# Shaping a minibinder against a putative glutamate dehydrogenase

The target was a putative glutamate dehydrogenase, or possibly one domain of it: MEKLSYASESSTSPWTTYLRQIDRVAPYLGDLAYWIETLRHPKRALIVDIPVQMDDGTIRHFEGYRVQHNLSRGPGKGGVRYHPDVDLNEVMALSAWMTIKCAAVNIPYGGAKGGIRVDPFSLSEGELERLTRRYTSEIGIIIGPQKIFRHRTLVPTVK

We started from this 64-residue minibinder: KKFDSEAFRKELAEKFPDFDEKFEKYEKRLASGSGSLSDEEFARYLRLISKFFDLLIEFAEKNQ

The predicted pose of the binder on its target:
């Protein structure tokens, strides 16, 4: 099996934990086994820079992540983890776990998860809102090429 | 041969009746954009997922 260049090989990494879980479950899952094997490969894994105007007027930069597994079951579903130590491999594991949960209970969505590397308790409610909104914009622009064209040609105040 | 999601849902509800409620509470907090989990809360969320996998494996072994 070919290694992913961006995946940690650490025995304590959440992604390594996920791969061990897959090794244990795959032989028993019947017609789901093909889907489960595919989940060893994130469909999309994104790292984005998130510039945010802070309450004092300065600009801070945050690192964000979005991972989607298997899009053939429909649009990705999942939340966003705000944590100072979140990284791409944690988000990869969360996305894969969500996808398997949905498949096992026959919900028609693929799994996706996000992450923002931040201590949310260090931000005001307004700063957190702006961070979340900008993250969503950065993820949407990159995932949707047609949206990227439209966003670049439309003034943000059209709404 | 064919994974029986309906039977698995019934066994999940029987052996882990509060799983859906607990899982949905964590997911709603993560989806809200303001729903940070503490380190302890996140560890509990991961243990919830681990228990789900244990049950999935156990069920699949019995019904292969």
């Amino acid at each position: 099996m070919e290694k992913l260049s961006y995946a940690s090989e650490s025995s304590t990494s959440p992604w390594t934990t996920y791969l061990r879980q897959i090794d244990r479950v795959a032989p028993y899952l019947g017609d789901l086994a093909y889907w489960i094997e595919t989940l060893r490969h994130p469909k999309r894994a994104l790292i984005v820079d998130i510039p945010v105007q802070m309450d004092d007027g300065t600009i801070r930069h945050f690192e964000g992540y979005r991972v989607q597994h298997n899009l053939s079951r429909g649009p990705g579903k999942g939340g966003v983890r705000y944590h100072p130590d979140v990284d791409l491999n944690e988000v990869m594991a969360l996305s894969a776990w969500m996808t398997i949960k949905c498949a096992a209970v026959n919900i028609p969505y693929g799994g996706a998860k996000g992450g923002i590397r931040v201590d949310p308790f260090s931000l005001s409610e307004g700063e957190l809102e702006r961070l979340t909104r900008r993250y969503t914009s950065e993820i949407g622009i990159i995932i949707g090429p047609q949206k990227i064209f439209r966003h670049r040609t439309l003034v943000p105040t059209v709404k | 041969k064919k994974f029986d999601s309906e039977a698995f849902r019934k066994e999940l509800a029987e052996k882990f009746p509060d799983f859906d409620e607990k899982f949905e509470k964590y997911e709603k907090r993560l989806a809200s954009g303001s729903g940070s989990l503490s380190d302890e809360e996140f560890a509990r969320y991961l243990r919830l997922i681990s228990k789900f996998f244990d049950l999935l494996i156990e069920f699949a072994e019995k019904n292969q």

The site had a hydrophobic stretch, including target Trp97, Met98, Ala104 and Val105, with basic residues such as Arg24, Lys101 and Lys113 nearby. The binder's first helix lay against Ala104 and Val105, its second met the lysines, and its third ran from target His83 past Trp97 to Tyr28.

Every structure and every change in binding here was computed, and none was measured. A script chose the mutations, building each mutant on the current lead, the best design up to that point.

## The edges of the site

S5R+I49K ranked level with the starting design and was set aside. In the first helix, binder Ser5 had hydrogen-bonded to the backbone of target Ala104, and arginine bonded to Ala103 instead. Binder Lys49 leaned on target Trp97 as isoleucine had, presumably through the hydrocarbon part of its side chain.

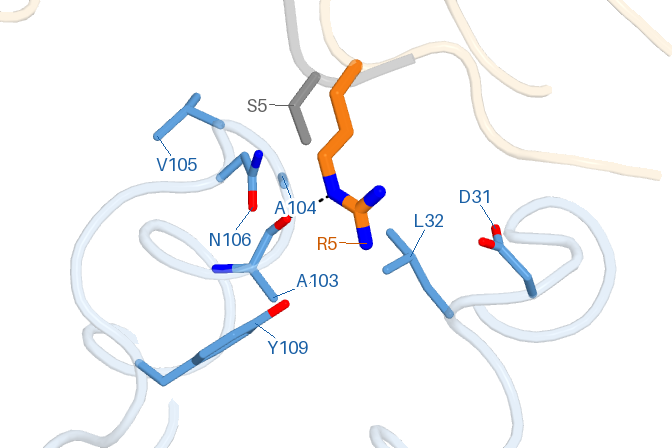
S5R is shown near target Ala103, Ala104 and Asn106, with the old side chain gray, the new one orange and target residues blue. Dashes in these pictures mark polar contacts in a single prediction; the description keeps to bonds found in a majority of the models.

A31L+I49V also tied in the prediction, so the start remained the lead. In the binder's second helix, Ala31 had only grazed the target, whereas leucine rested against target Gly78 and Gly79. The smaller valine still reached target Trp97.

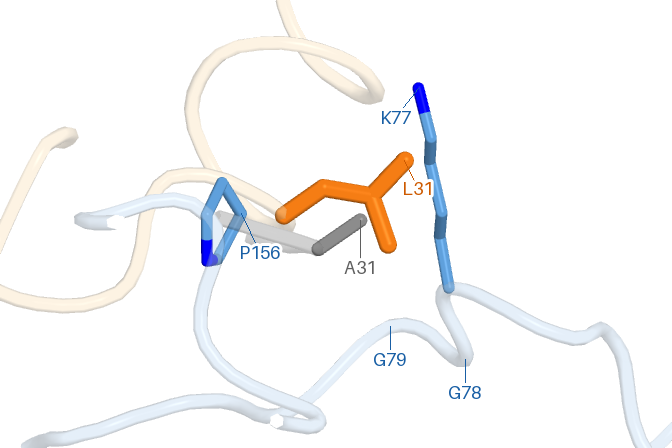
A31L is shown beside target Lys77, Gly78 and Gly79.

F3I+E27Y came out far behind in the prediction. Binder Phe3 had nestled among target Leu29, Leu32 and Ala104, and binder Glu27 had formed a salt bridge with target Lys113. Losing either the ring or the charge could have mattered, but the mutant could not be placed reliably on the target.

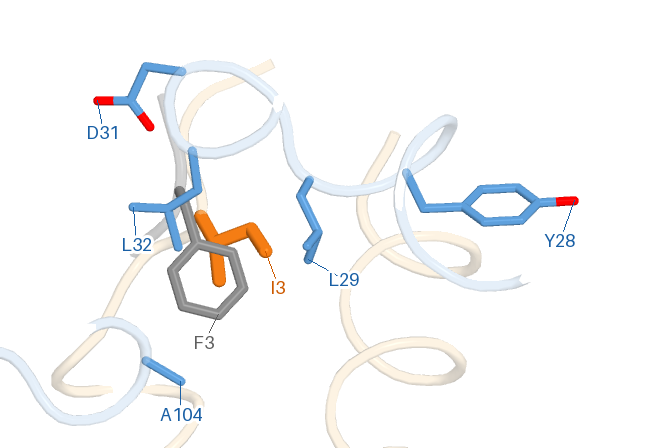
F3I is overlaid on the earlier pose, near target Leu29, Leu32 and Ala104.

S5E+F42T+L56A ranked far lower, again without a dependable pose. Besides changing binder Ser5, it shrank two hydrophobic residues of the third helix: Phe42, which had met target Arg81, Glu90 and Leu94, and Leu56, which had met target Val25, Leu29 and Ala104. Lost packing was a plausible cause.

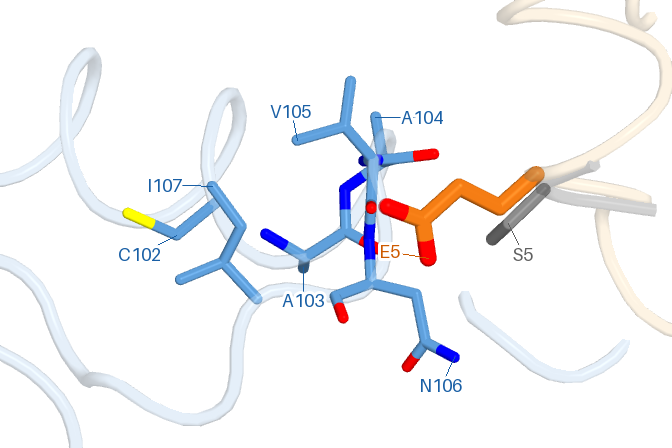
S5E is overlaid on the earlier pose, beside target Ala104 and Val105.

K1I made no real difference by the score and was not kept. The binder's first residue bonded to target Asp31 backbone to backbone, both before and after, which probably explained why the side chain counted for little.

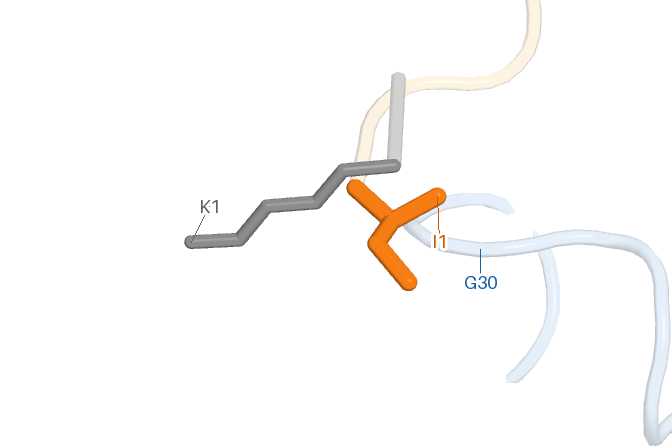
K1I is shown with target Gly30.

## The connecting loop and the central face

K28E+G33E+S36I came out ahead in the prediction and became the current lead. In the binder's loop, Gly33 had hardly reached the target, while Glu33 touched target Thr132 and made a backbone hydrogen bond to Tyr82. Binder Ile36 kept serine's contacts with target Pro120 and Phe121, offering them a greasier partner. Binder position 28 had no lasting contact either way. Elsewhere, binder Glu24 gained a salt bridge to target Lys101, and no single mutation could be credited.

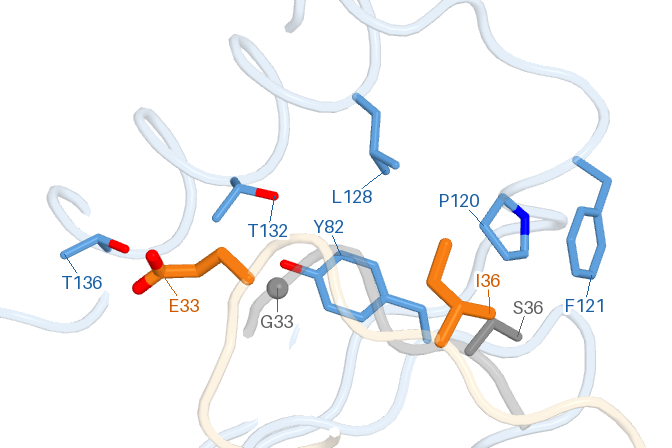
G33E and S36I are shown with target Tyr82, Pro120, Phe121 and Thr132.

F23Y+S50H ranked higher still, and both were carried forward. Binder Tyr23 preserved the second helix's aromatic contact with target Met98 and Lys101. In the third helix, Ser50 had lacked a steady partner, but histidine hydrogen-bonded to target Gln21 and lay against Trp97. A polar ring seemed well matched to that pair, although it was not tested alone.

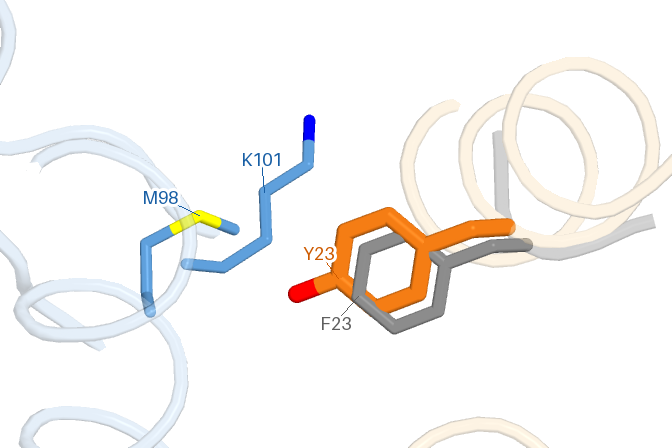
F23Y is shown beside target Met98 and Lys101.

## Along the third helix

F52Q+Q64Y was far inferior by the score. Binder Phe52 had covered target Lys101, Ala104 and Val105, and glutamine retained only Lys101. At the binder's tail, Tyr64 met target Tyr28 as glutamine had. The pose shifted, perhaps because the hydrophobic patch had lost part of its cover.

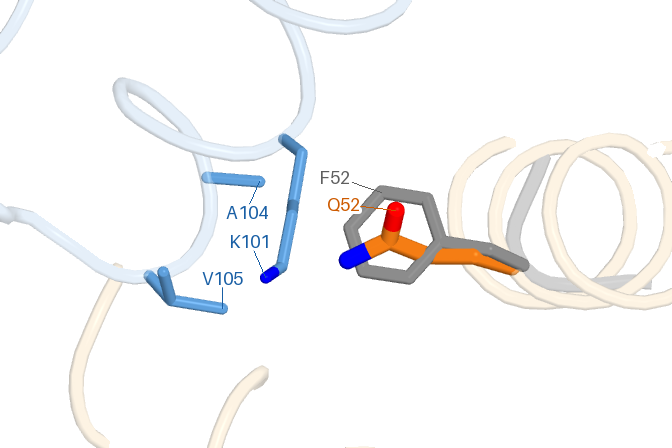
F52Q is shown with target Lys101, Ala104 and Val105.

With K1S+L12F+F52H, the design fell far behind in the prediction and had no reliable pose. In the lead, binder Lys1 and Leu12 had only brushed the target. Suspicion fell on another polar replacement of binder Phe52, though the bulkier Phe12 might also have disturbed the first helix.

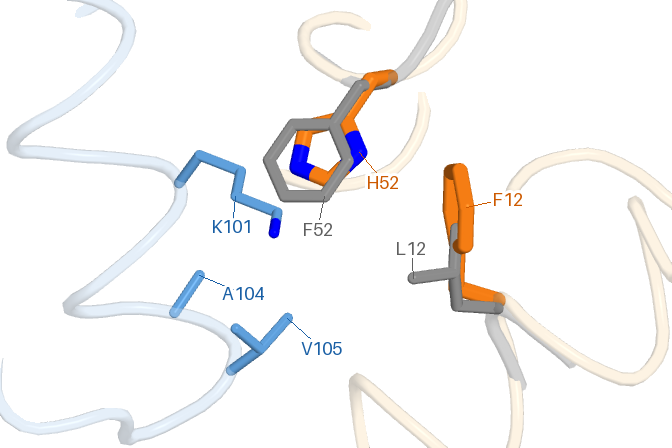
F52H and L12F are overlaid on the earlier pose, near target Lys101, Ala104 and Val105.

D39I ranked far lower. Near the start of the third helix, binder Asp39 had hydrogen-bonded to target His83. Isoleucine's side chain could make no such bond and scarcely reached the histidine. As a lone mutation, it strongly suggested that this spot needed a polar partner.

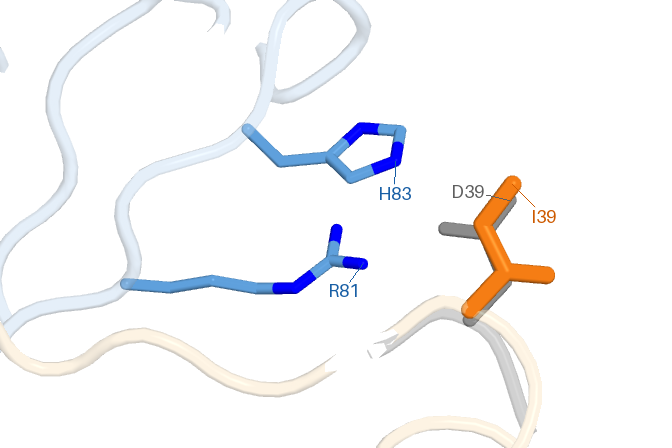
D39I is shown beside target Arg81 and His83.

F53M was superior by the score and became the current lead. Binder Met53 touched the same target residues as phenylalanine: Gln21, Trp97 and Ile100. Nearby, binder Tyr45 gained a hydrogen bond to target Lys113, while binder Leu46 left Trp97. The flexible chain may have fitted better, but the contacts did not settle the reason.

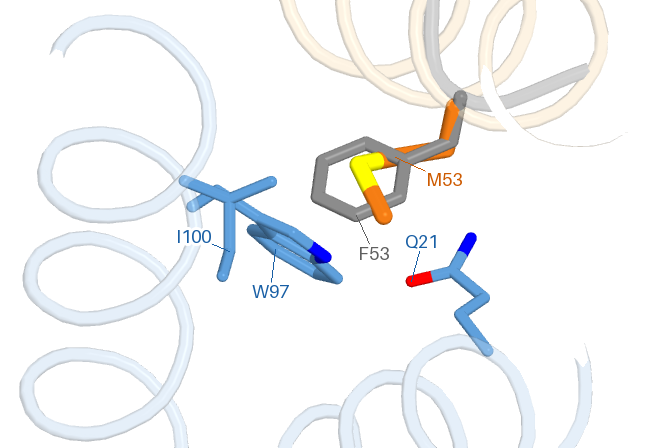
F53M is shown among target Gln21, Trp97 and Ile100.

## The loops and the lysine-rich surface

K1T+G35M came out far behind in the prediction. Binder Thr1 kept the backbone bond to target Asp31, and binder position 35 had no stable contact before or after, yet the pose moved. The contacts offered no explanation; possibly the loop depended on glycine's flexibility.

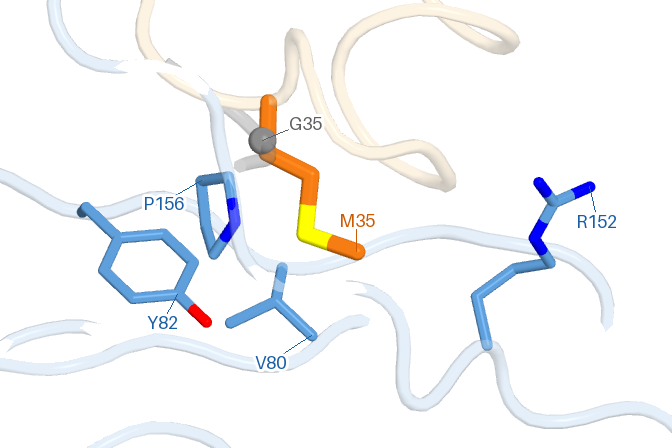
G35M is shown near target Val80, Tyr82, Arg152 and Pro156.

F19Q+E27T ranked far lower and yielded no trustworthy pose. In the second helix, binder Phe19 had rested on target Lys101, while binder Glu27 had touched target Met98 and paired with Lys113. Both mutants lacking Glu27 thus fared badly, which hinted that its charge mattered, but each had also lost a phenylalanine.

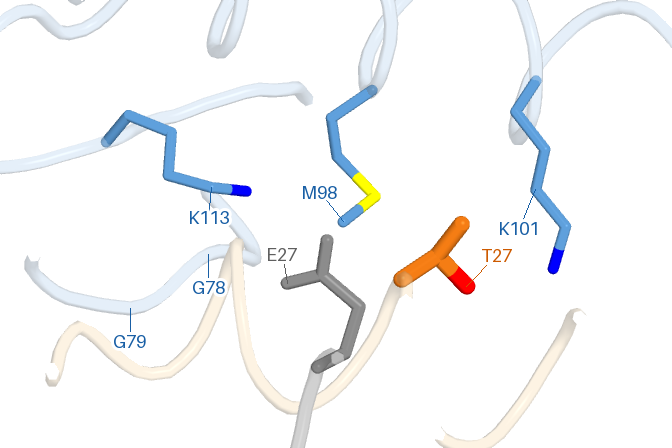
E27T is overlaid on the earlier pose, near target Met98, Lys101 and Lys113.

By the score, F42A+Y45E was far inferior. Binder Glu45 turned tyrosine's hydrogen bond with target Lys113 into a salt bridge. However, binder Ala42 gave up nearly all of the ring's contact with target Arg81, Glu90 and Leu94, and binder Leu30 lost its backbone bond to target Val80. The new charge pair apparently could not compensate.

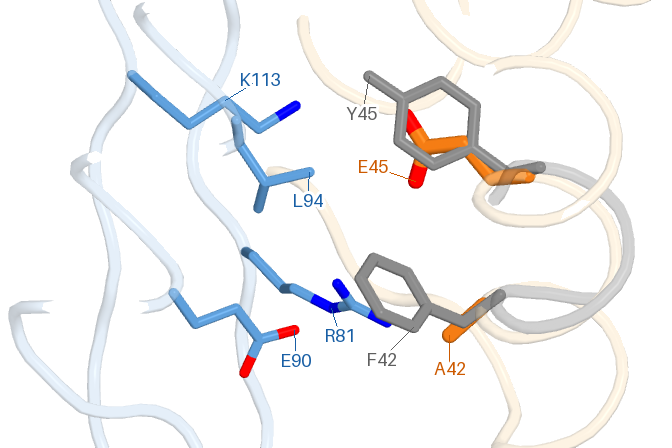
F42A and Y45E are shown with target Arg81, Glu90, Leu94 and Lys113.

E24M+I49R+F52E also ranked far lower. Binder Met24 abandoned glutamate's salt bridges to target Lys77 and Lys101. Binder Arg49 still touched target Trp97 but brought a positive charge close to Lys101. Binder Glu52 paired with that lysine while losing target Val105. Repulsion, lost salt bridges and thinner packing could all have contributed.

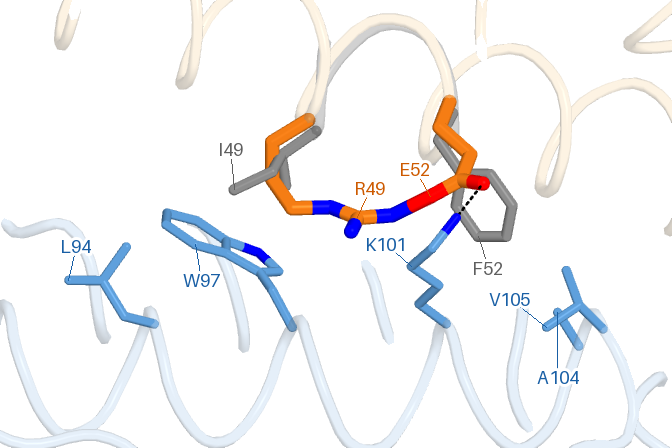
I49R and F52E are shown near target Trp97, Lys101 and Val105.

## The polar rim

E28K+H50S, which undid two earlier mutations, came out behind in the prediction. Binder position 28 still had no steady partner, while binder Ser50 lost histidine's bond to target Gln21 and its contact with Trp97. This supported a role for the histidine, although a longer-range effect of the charge reversal remained possible.

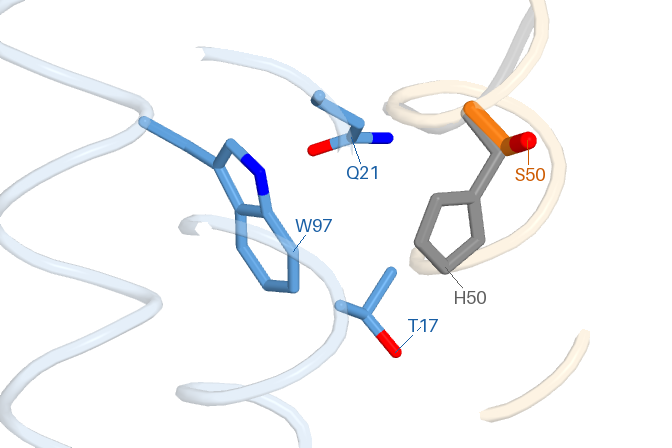
H50S is shown beside target Thr17, Gln21 and Trp97.

A31E+E61K ranked higher and became the current lead. Where alanine had merely grazed target Gly79, binder Glu31 rested on it and formed a salt bridge with Lys77. Binder Lys61 stayed against target Tyr28 but lost glutamate's bridge to Arg24, which binder Asp54 took over. Better charge pairing was a reasonable inference, with neither mutation isolated.

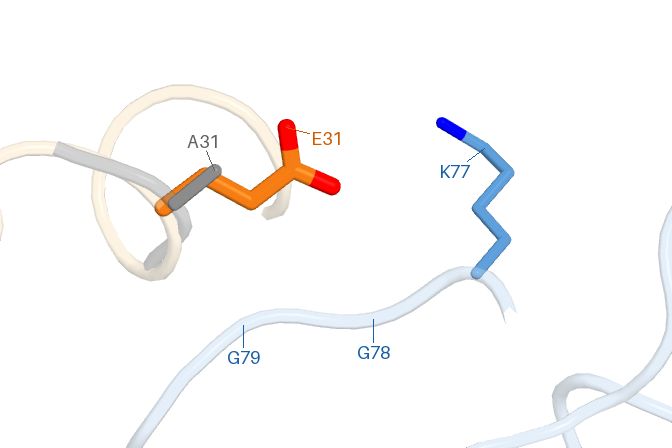
A31E is shown with target Lys77, Gly78 and Gly79.

## The whole interface

That mutant was the best overall and ranked far higher than the start, with a confidently predicted interface. It carried F23Y+K28E+A31E+G33E+S36I+S50H+F53M+E61K.

Its sequence was: KKFDSEAFRKELAEKFPDFDEKYEKYEERLESESGILSDEEFARYLRLIHKFMDLLIEFAKKNQ

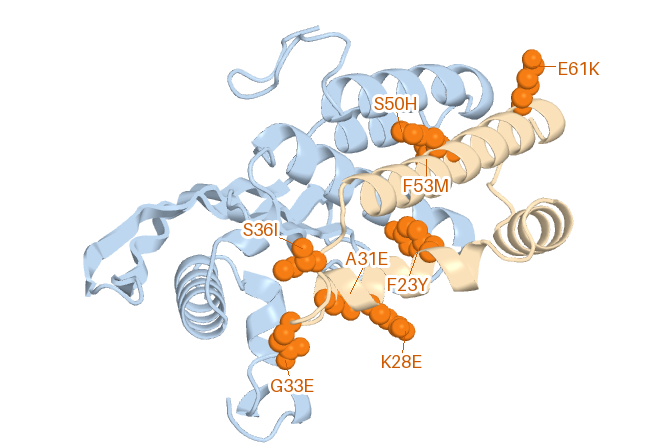
The final complex is shown with the target pale blue, the binder pale orange and side chains that differ from the start as orange spheres.

So what did this target want? The predictions favored a hydrophobic face, with binder Phe42 against target Arg81 and Leu94, binder Phe52 over target Lys101 and Val105, and methionine in preference to phenylalanine at binder position 53, beside target Trp97. The best design also set Tyr23 against target Met98, and binder Ile36 against target Pro120 and Phe121.

Around that face, the predictions favored acidic side chains at binder positions 24, 27 and 31, facing target Lys101, Lys113 and Lys77 respectively. They also favored hydrogen bonds from binder Asp39 to target His83 and from binder His50 to target Gln21. Of these preferences, only those at positions 39 and 53 rested on single mutations.

The changes to avoid, judging by the lower-ranked mutants, were shrinking binder Phe42, making Phe52 polar, making Asp39 hydrophobic, removing Glu24 or Glu27, and placing positive charge beside target Lys101. Replacing binder Phe3, Phe19, Gly35 or Leu56 also looked risky in the predictions.